The target is a dinitrogenase iron-molybdenum cofactor biosynthesis protein from Pseudomonadota. Its site combines a hydrophobic patch, flanked by a tyrosine, with a polar stretch of histidines and charged residues.

Target sequence: MAEFPLKLAVATKDNISINEHFGHAKQFSVYSTSETGCELLETREVANYCLGQHADESAMGGILEAIKDCYAVFVARIGDGPTAKVHAIGVRAVSEYAYAAVEESLLDYAKRTAAGEEIG

Starting minibinder, 91 residues: MRILLKDENYELFFDPGFDAYFLEIGGESFLFEKVPGELALDLSGESRPALLAKRKANILIEKYNKDPGGISLEDFVIEVAKIIIEIYKNN

This is the structural model for those sequences.
Amino acid sequence: MAEFPLKLAVATKDNISINEHFGHAKQFSVYSTSETGCELLETREVANYCLGQHADESAMGGILEAIKDCYAVFVARIGDGPTAKVHAIGVRAVSEYAYAAVEESLLDYAKRTAAGEEIG
Amino acid sequence: MRILLKDENYELFFDPGFDAYFLEIGGESFLFEKVPGELALDLSGESRPALLAKRKANILIEKYNKDPGGISLEDFVIEVAKIIIEIYKNN
Repeated sequence: MAEFPLKLAVATKDNISINEHFGHAKQFSVYSTSETGCELLETREVANYCLGQHADESAMGGILEAIKDCYAVFVARIGDGPTAKVHAIGVRAVSEYAYAAVEESLLDYAKRTAAGEEIG
Repeated sequence: MRILLKDENYELFFDPGFDAYFLEIGGESFLFEKVPGELALDLSGESRPALLAKRKANILIEKYNKDPGGISLEDFVIEVAKIIIEIYKNN
């Protein structure tokens, strides 16, 4: 049974819609969410690849560190590989609200989770 | 990381952390990744050549997803990446 409020990470450029692909997100906004309200806590920046950088280490590690304390991460899209990595650290990966409004989506997710749905 | 194509203007590599390929070009990024049952492409970029390249790449990916024709995923990604690179050179 989930303990509320939920800490939810969102791949978003603008805190308006869930508009970033997991692999291209430059930040994750973290919300505290209950069935009746959600509050932006902070925005966590993550490293991104740049042309001319040598590929000595995947950016995945930094992303996982940024979301590991969250109940779930919300993204516009996420591939099979990253989904497995997110699940391995106990975080849910939610893409069914792609491009939807952030706060409405998080409130809906919290209500469904409180009703016993397993999502992500 | 496994580098597949490298130049001062672009780089294609496989990232085992994502189980996916990144083409970094012109300050923009194309991500080739597996989703259930198919290869998908994401673009971080808004330039005219990026938008043209995304459209062309998606047509090729759609055909590949329907019939790979014995071409490995990696070889296909390299082929598409080279097409994207050519579009950037010509636009």

All structures and binding outcomes here are computed, not measured.

At the start, binder Phe18 sits in the hydrophobic patch, while binder Met1, Phe13, Asp15 and Phe22 gather around target Tyr49. The binder's fourth and fifth strands meet target His21, His24 and Arg77. Each candidate mutates the best design so far, and its mutations carry forward only if the prediction improves.

Is the Phe13Ser, Phe18Leu, Phe22Ala candidate predicted to bind worse than the start?

Result: Yes, far worse. All three rings contact target Tyr49 beforehand, and without them the model cannot place the binder reliably. Lost aromatic packing is the likely cause, though no single mutation can be blamed.

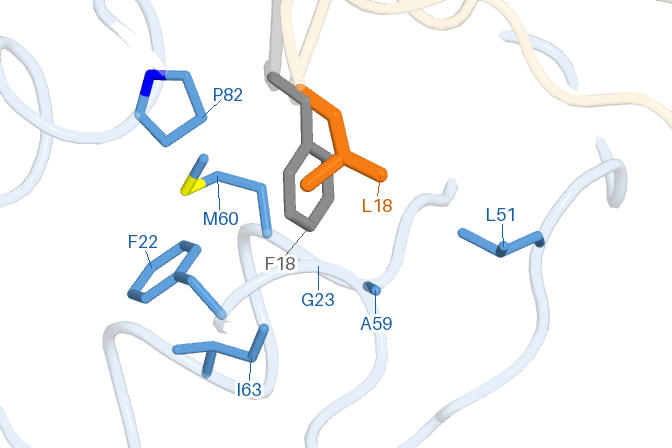
Phe18Leu, with the old side chain gray, the new one orange, and target residues including Phe22, Met60 and Ile63 blue. The close-ups each come from a single predicted structure, whose polar contacts are dashed; the description keeps to bonds found in a majority of the models.

Consider Gly17Ala. Does it raise, lower, or preserve predicted binding?

Result: It roughly preserves it. The loop glycine only grazes the target, whereas alanine rests against target Met60. Packing against target Ser58 and Asp80 is lost elsewhere, perhaps cancelling the gain.

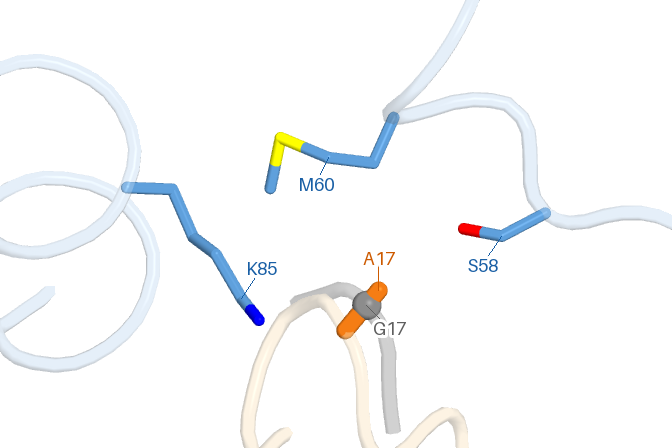
Gly17Ala beside target Ser58, Met60 and Lys85.

Does Gly17Ala with Glu33Asp raise predicted binding?

Result: It does, and both carry forward. On strand four, the shorter aspartate keeps the hydrogen bond to target His21 and trades contact with target Gly79 for a salt bridge to target Arg77. Since Gly17Ala alone is neutral, Glu33Asp probably makes the difference.

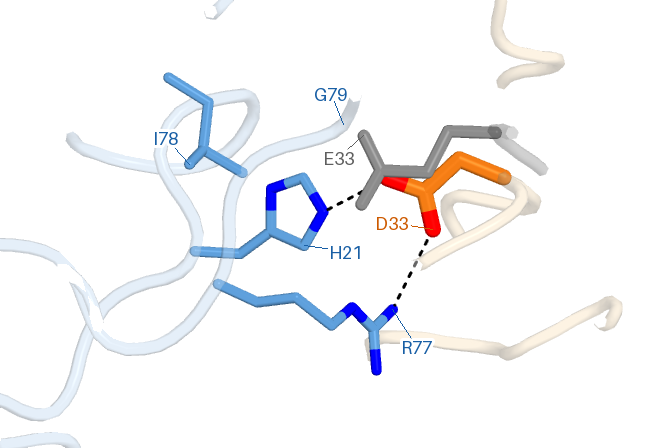
Glu33Asp among target His21, Arg77 and Gly79.

Would Asp42Thr make a stronger or a weaker candidate?

Result: Weaker, the prediction suggests. On strand five, threonine still lies against target His21 and His24, but swaps a hydrogen bond to His24 for one to target Arg77. The exchange appears unfavorable in this design.

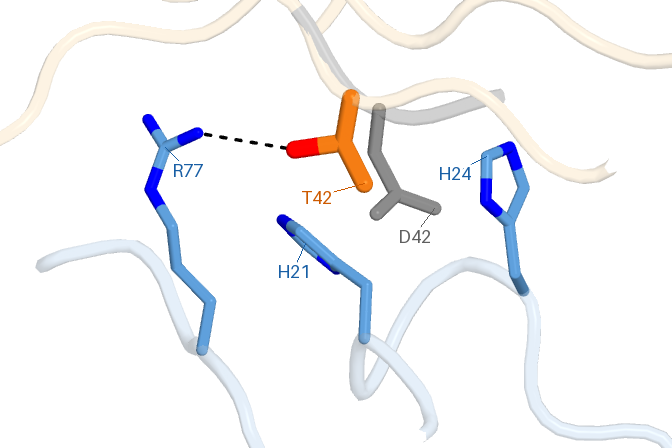
Asp42Thr near target His21, His24 and Arg77.

Is Phe18Tyr expected to bind worse than the best design so far?

Result: Yes, worse. The ring stays in the patch but loses target Ala59 and Ile63. Its added hydroxyl probably fits poorly among these nonpolar side chains.

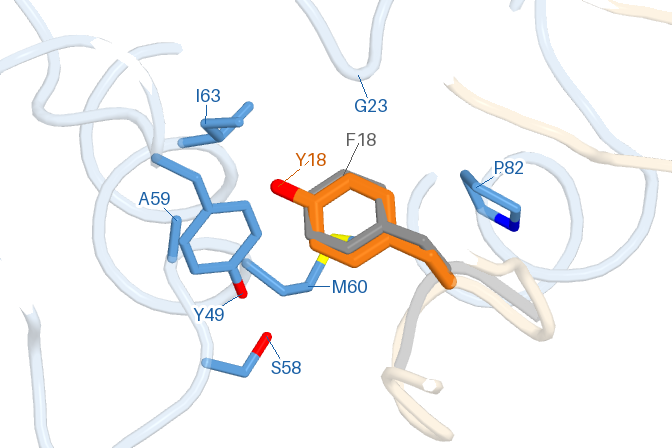
Phe18Tyr with target Tyr49, Ala59, Met60 and Ile63.

Consider Ala17Glu, Phe22Ser and Val35Trp. Do they raise, lower, or preserve modelled binding?

Result: They lower it. Glutamate gains a salt bridge to target Lys85, and tryptophan spreads across target Arg77 to Gly79. However, serine loses target Tyr49, as do binder Met1, Phe13 and Asp15, which may outweigh those gains.

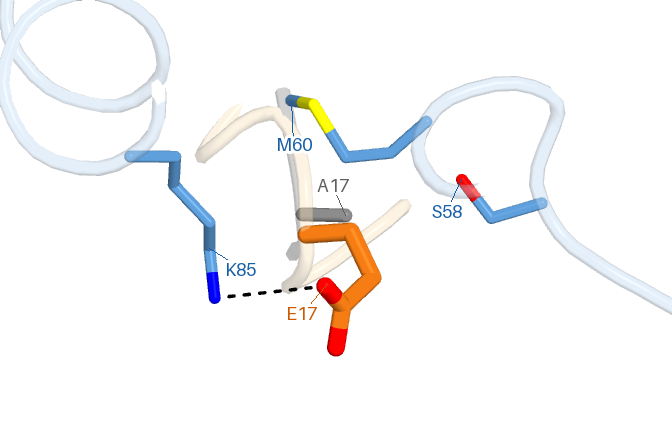
Ala17Glu beside target Ser58, Met60 and Lys85.

Do Glu11Leu, Phe18Trp and Phe22Asn raise predicted binding?

Result: They don't; they lower it sharply. Leucine gives up a hydrogen bond to target His54, the bulkier tryptophan misses target Ala59, and asparagine meets target Tyr49 without a ring. The binder also shifts, suggesting a disturbed fit.

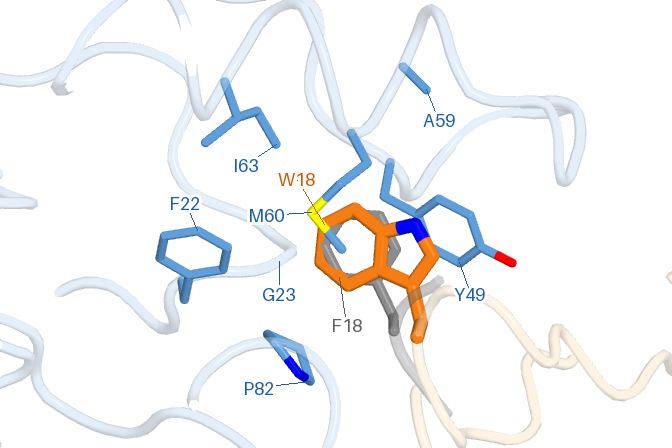
Phe18Trp among target Phe22, Ala59, Met60 and Pro82.

Would Leu12Phe, Pro36Asp and Ser44Glu make a stronger or a weaker candidate?

Result: Stronger, by prediction, and all three carry forward. Binder Glu44 adds a salt bridge to target Lys13, and the backbone of binder Lys34, Asp36 and Gly37 hydrogen-bonds to target Asp80, perhaps because removing proline frees the loop. These gains seem to outweigh placing acids near target Glu20 and Asp80. Binder Phe12 makes no lasting contact, and target Arg77 moves its salt bridge from binder Asp33 to Asp42.

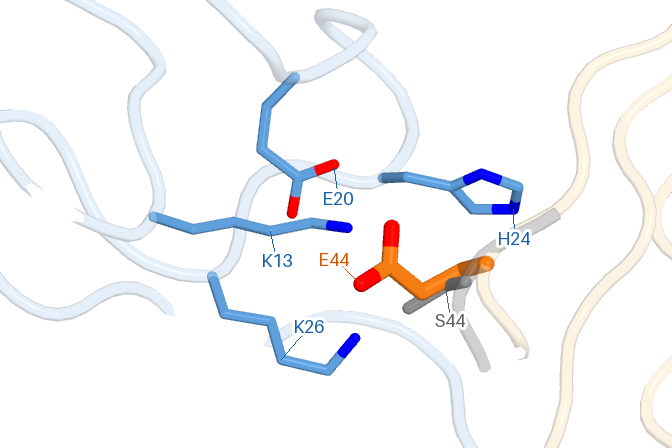
Ser44Glu near target Lys13, Glu20 and His24.

Is Phe13Val with Leu43Glu predicted to bind worse than the best design so far?

Result: Yes, worse. On strand two, valine fails to reach target Tyr49. The new glutamate finds no steady partner, and neighboring binder Glu44 loses its bridge to target Lys13. Either loss could matter.

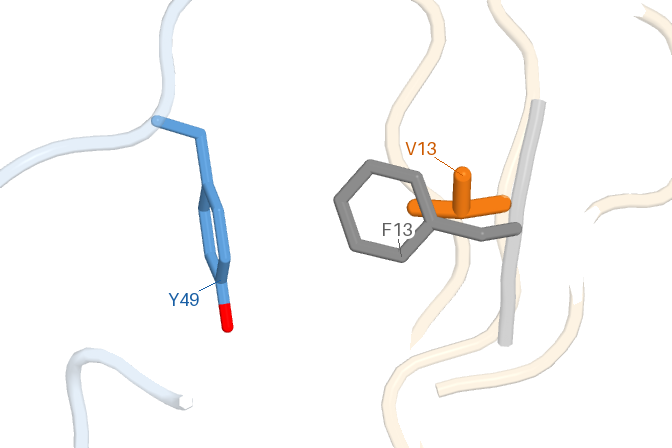
Phe13Val beside target Tyr49.

Consider Asp42Thr on the current design. Does it raise, lower, or preserve predicted binding?

Result: It raises it, and is kept. Threonine loses target His24, stays against target His21, and replaces the salt bridge to target Arg77 with a hydrogen bond. These contacts do not explain the gain, but the reversal shows that a mutation's effect depends on the surrounding sequence.

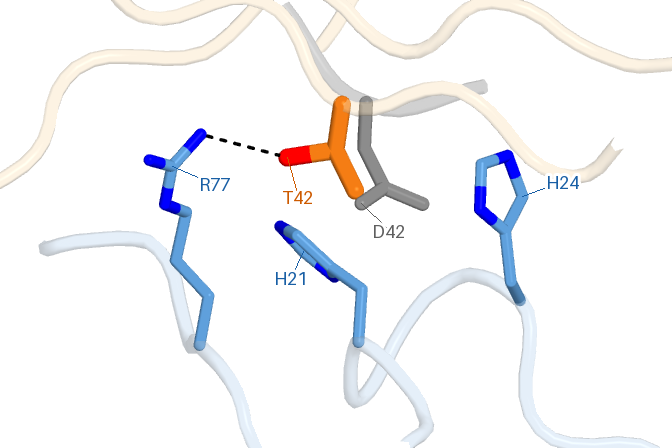
Asp42Thr with target His21, His24 and Arg77.

Do Phe13Tyr, Asp33Glu and Glu44Leu raise computed binding?

Result: They don't; it falls steeply. Tyrosine loses target Tyr49, the longer glutamate loses the hydrogen bond to target His21, and leucine cannot pair with target Lys13. Binder Met1, Asp15 and Phe18 also release that target tyrosine, so the losses span the interface.

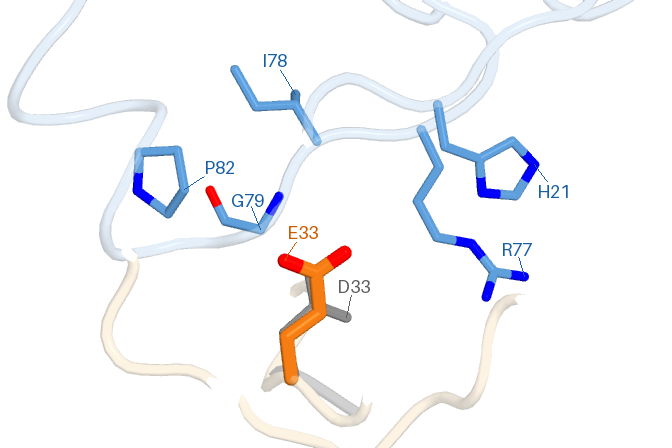
Asp33Glu among target His21, Arg77 and Gly79.

Would Glu44Val make a stronger or a weaker candidate?

Result: Weaker, as modelled. Valine still touches target His24 and removes a like charge near target Glu20, but forfeits the bridge to target Lys13. That charge pair seems worth keeping, although binder Glu24 also loses target Tyr49.

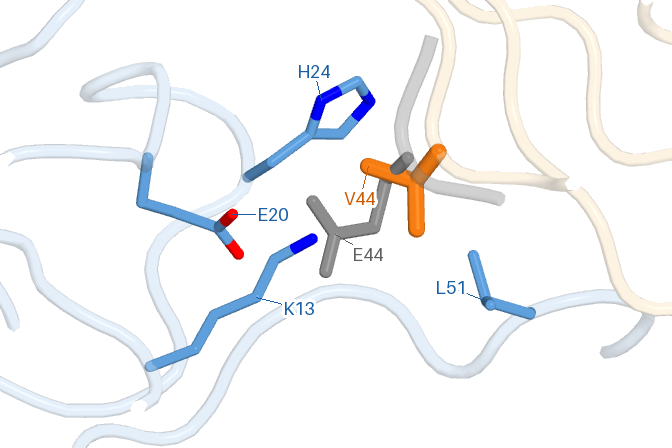
Glu44Val near target Lys13, Glu20 and His24.

Is Phe22Ile expected to bind worse than the best design so far?

Result: Yes, worse. On strand three, isoleucine still meets target Tyr49, but binder Asp15 loses target Ser58 and binder Ala17 loses target Met60. A flat ring may position this region better than a branched chain.

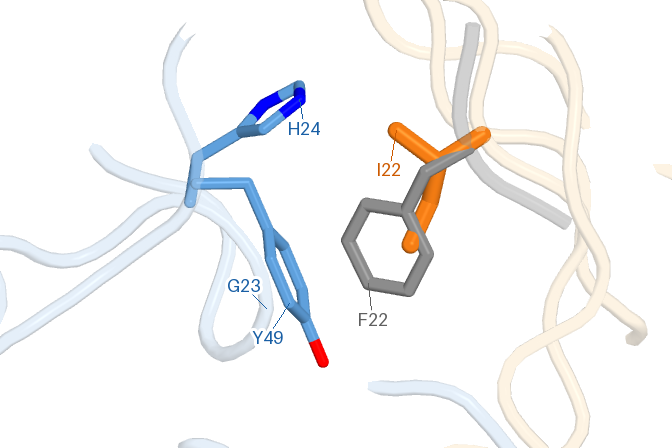
Phe22Ile beside target Gly23, His24 and Tyr49.

Consider Leu31Val with Lys34Met. Does the pair raise, lower, or preserve predicted binding?

Result: It lowers it. Methionine keeps the backbone hydrogen bond to target Asp80, so suspicion falls on the shorter valine, which no longer reaches target Gly23. Binder Met1, Phe13 and Asp15 also lose target Tyr49.

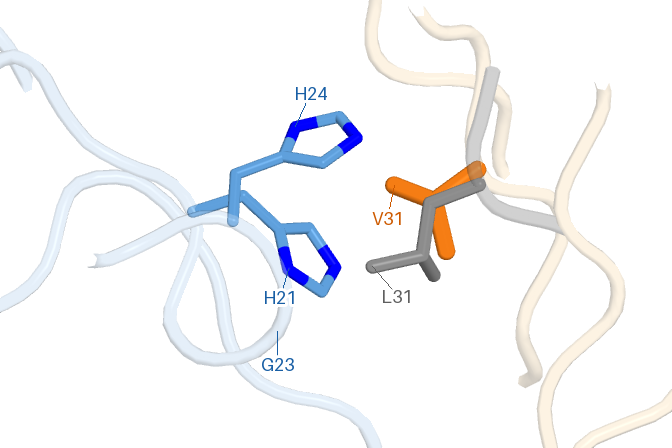
Leu31Val with target His21, Gly23 and His24.

Do Val35Asn and Glu44Asp raise modelled binding?

Result: They don't; they lower it greatly. Aspartate retains glutamate's contacts, but the polar asparagine only skims target Arg77, where valine rested. Binder Met1, Phe13 and Asp15 again lose target Tyr49. Neither mutation is tested alone, so the cause is uncertain.

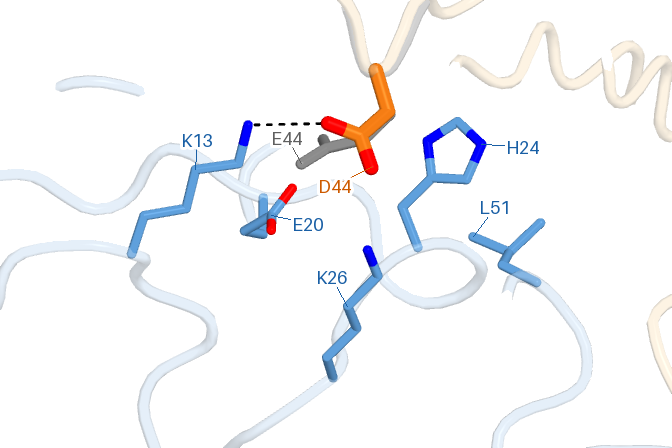
Glu44Asp near target Lys13, Glu20 and His24.

Would Leu31Ile make a stronger or a weaker candidate?

Result: Far weaker, by prediction. Like valine, isoleucine keeps target His21 and His24 but misses Gly23. The binder shifts, and its Met1, Phe13 and Asp15 leave target Tyr49. Both replacements branch next to the backbone, suggesting that leucine's shape matters beyond its hydrophobicity.

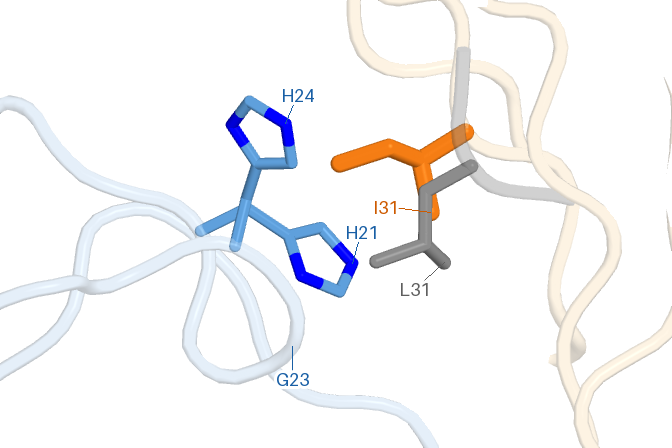
Leu31Ile beside target His21, Gly23 and His24.

Is the Asn9Asp, Asp15Asn, Thr42Asp candidate predicted to bind worse than the best design so far?

Result: Yes, worse. Binder position 9 has no steady contact either way. Binder Asn15 touches target Asp56 instead of hydrogen-bonding to target Tyr49 and Ser58, while Thr42Asp undoes an earlier gain and loses target Arg77. Both changes plausibly contribute.

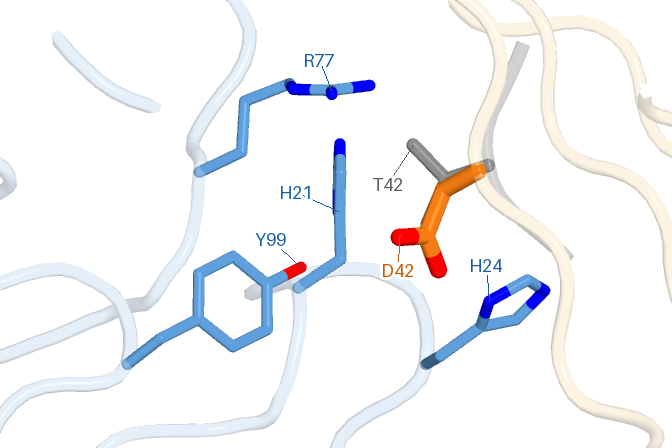
Thr42Asp among target His21, His24 and Arg77.

Consider Phe30Gln, Leu31Ala and Thr42Gln. Do they raise, lower, or preserve predicted binding?

Result: They lower it substantially. Binder position 30 remains peripheral, but the small alanine loses target His21 and Gly23, and binder Gln42 lacks the hydrogen bond to target Arg77. The polar stretch is probably left poorly covered.

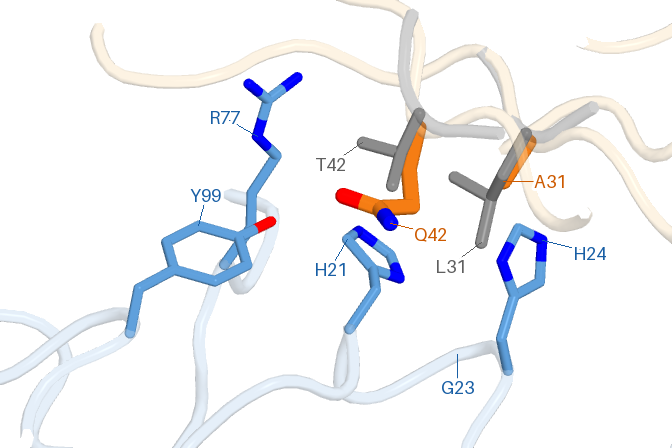
Thr42Gln and Leu31Ala near target His21, Gly23, His24 and Arg77.

The best design overall carries Leu12Phe, Gly17Ala, Glu33Asp, Pro36Asp, Asp42Thr and Ser44Glu. It is predicted to bind far better than the start, with a confidently modelled interface.

Final sequence: MRILLKDENYEFFFDPAFDAYFLEIGGESFLFDKVDGELALTLEGESRPALLAKRKANILIEKYNKDPGGISLEDFVIEVAKIIIEIYKNN

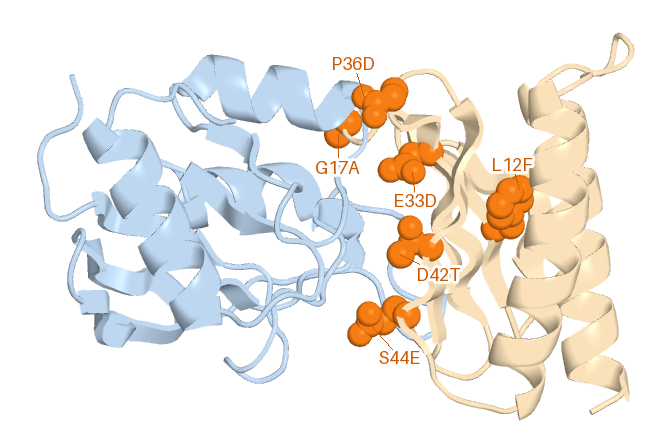
The final complex, with the target pale blue, the binder pale orange, and side chains that differ from the start as orange spheres.

The predictions favor a binder with Phe18 in the hydrophobic patch, Phe13 and Phe22 against target Tyr49, and an aspartate at 15 hydrogen-bonding to target Tyr49 and Ser58. They favor leucine at binder position 31, spanning target His21, Gly23 and His24. Along the polar stretch, they prefer a short acid at 33 for target His21, a glutamate at 44 for target Lys13, and a backbone around 36 that can hydrogen-bond to target Asp80. Threonine at 42, facing target Arg77, is favored only once Leu12Phe, Pro36Asp and Ser44Glu are present.

They disfavor replacing the interface phenylalanines, even with similar residues, shortening or rebranching binder Leu31, and making binder position 44 nonpolar. Candidates that gain contacts elsewhere while loosening the cluster around target Tyr49 are consistently predicted to bind worse.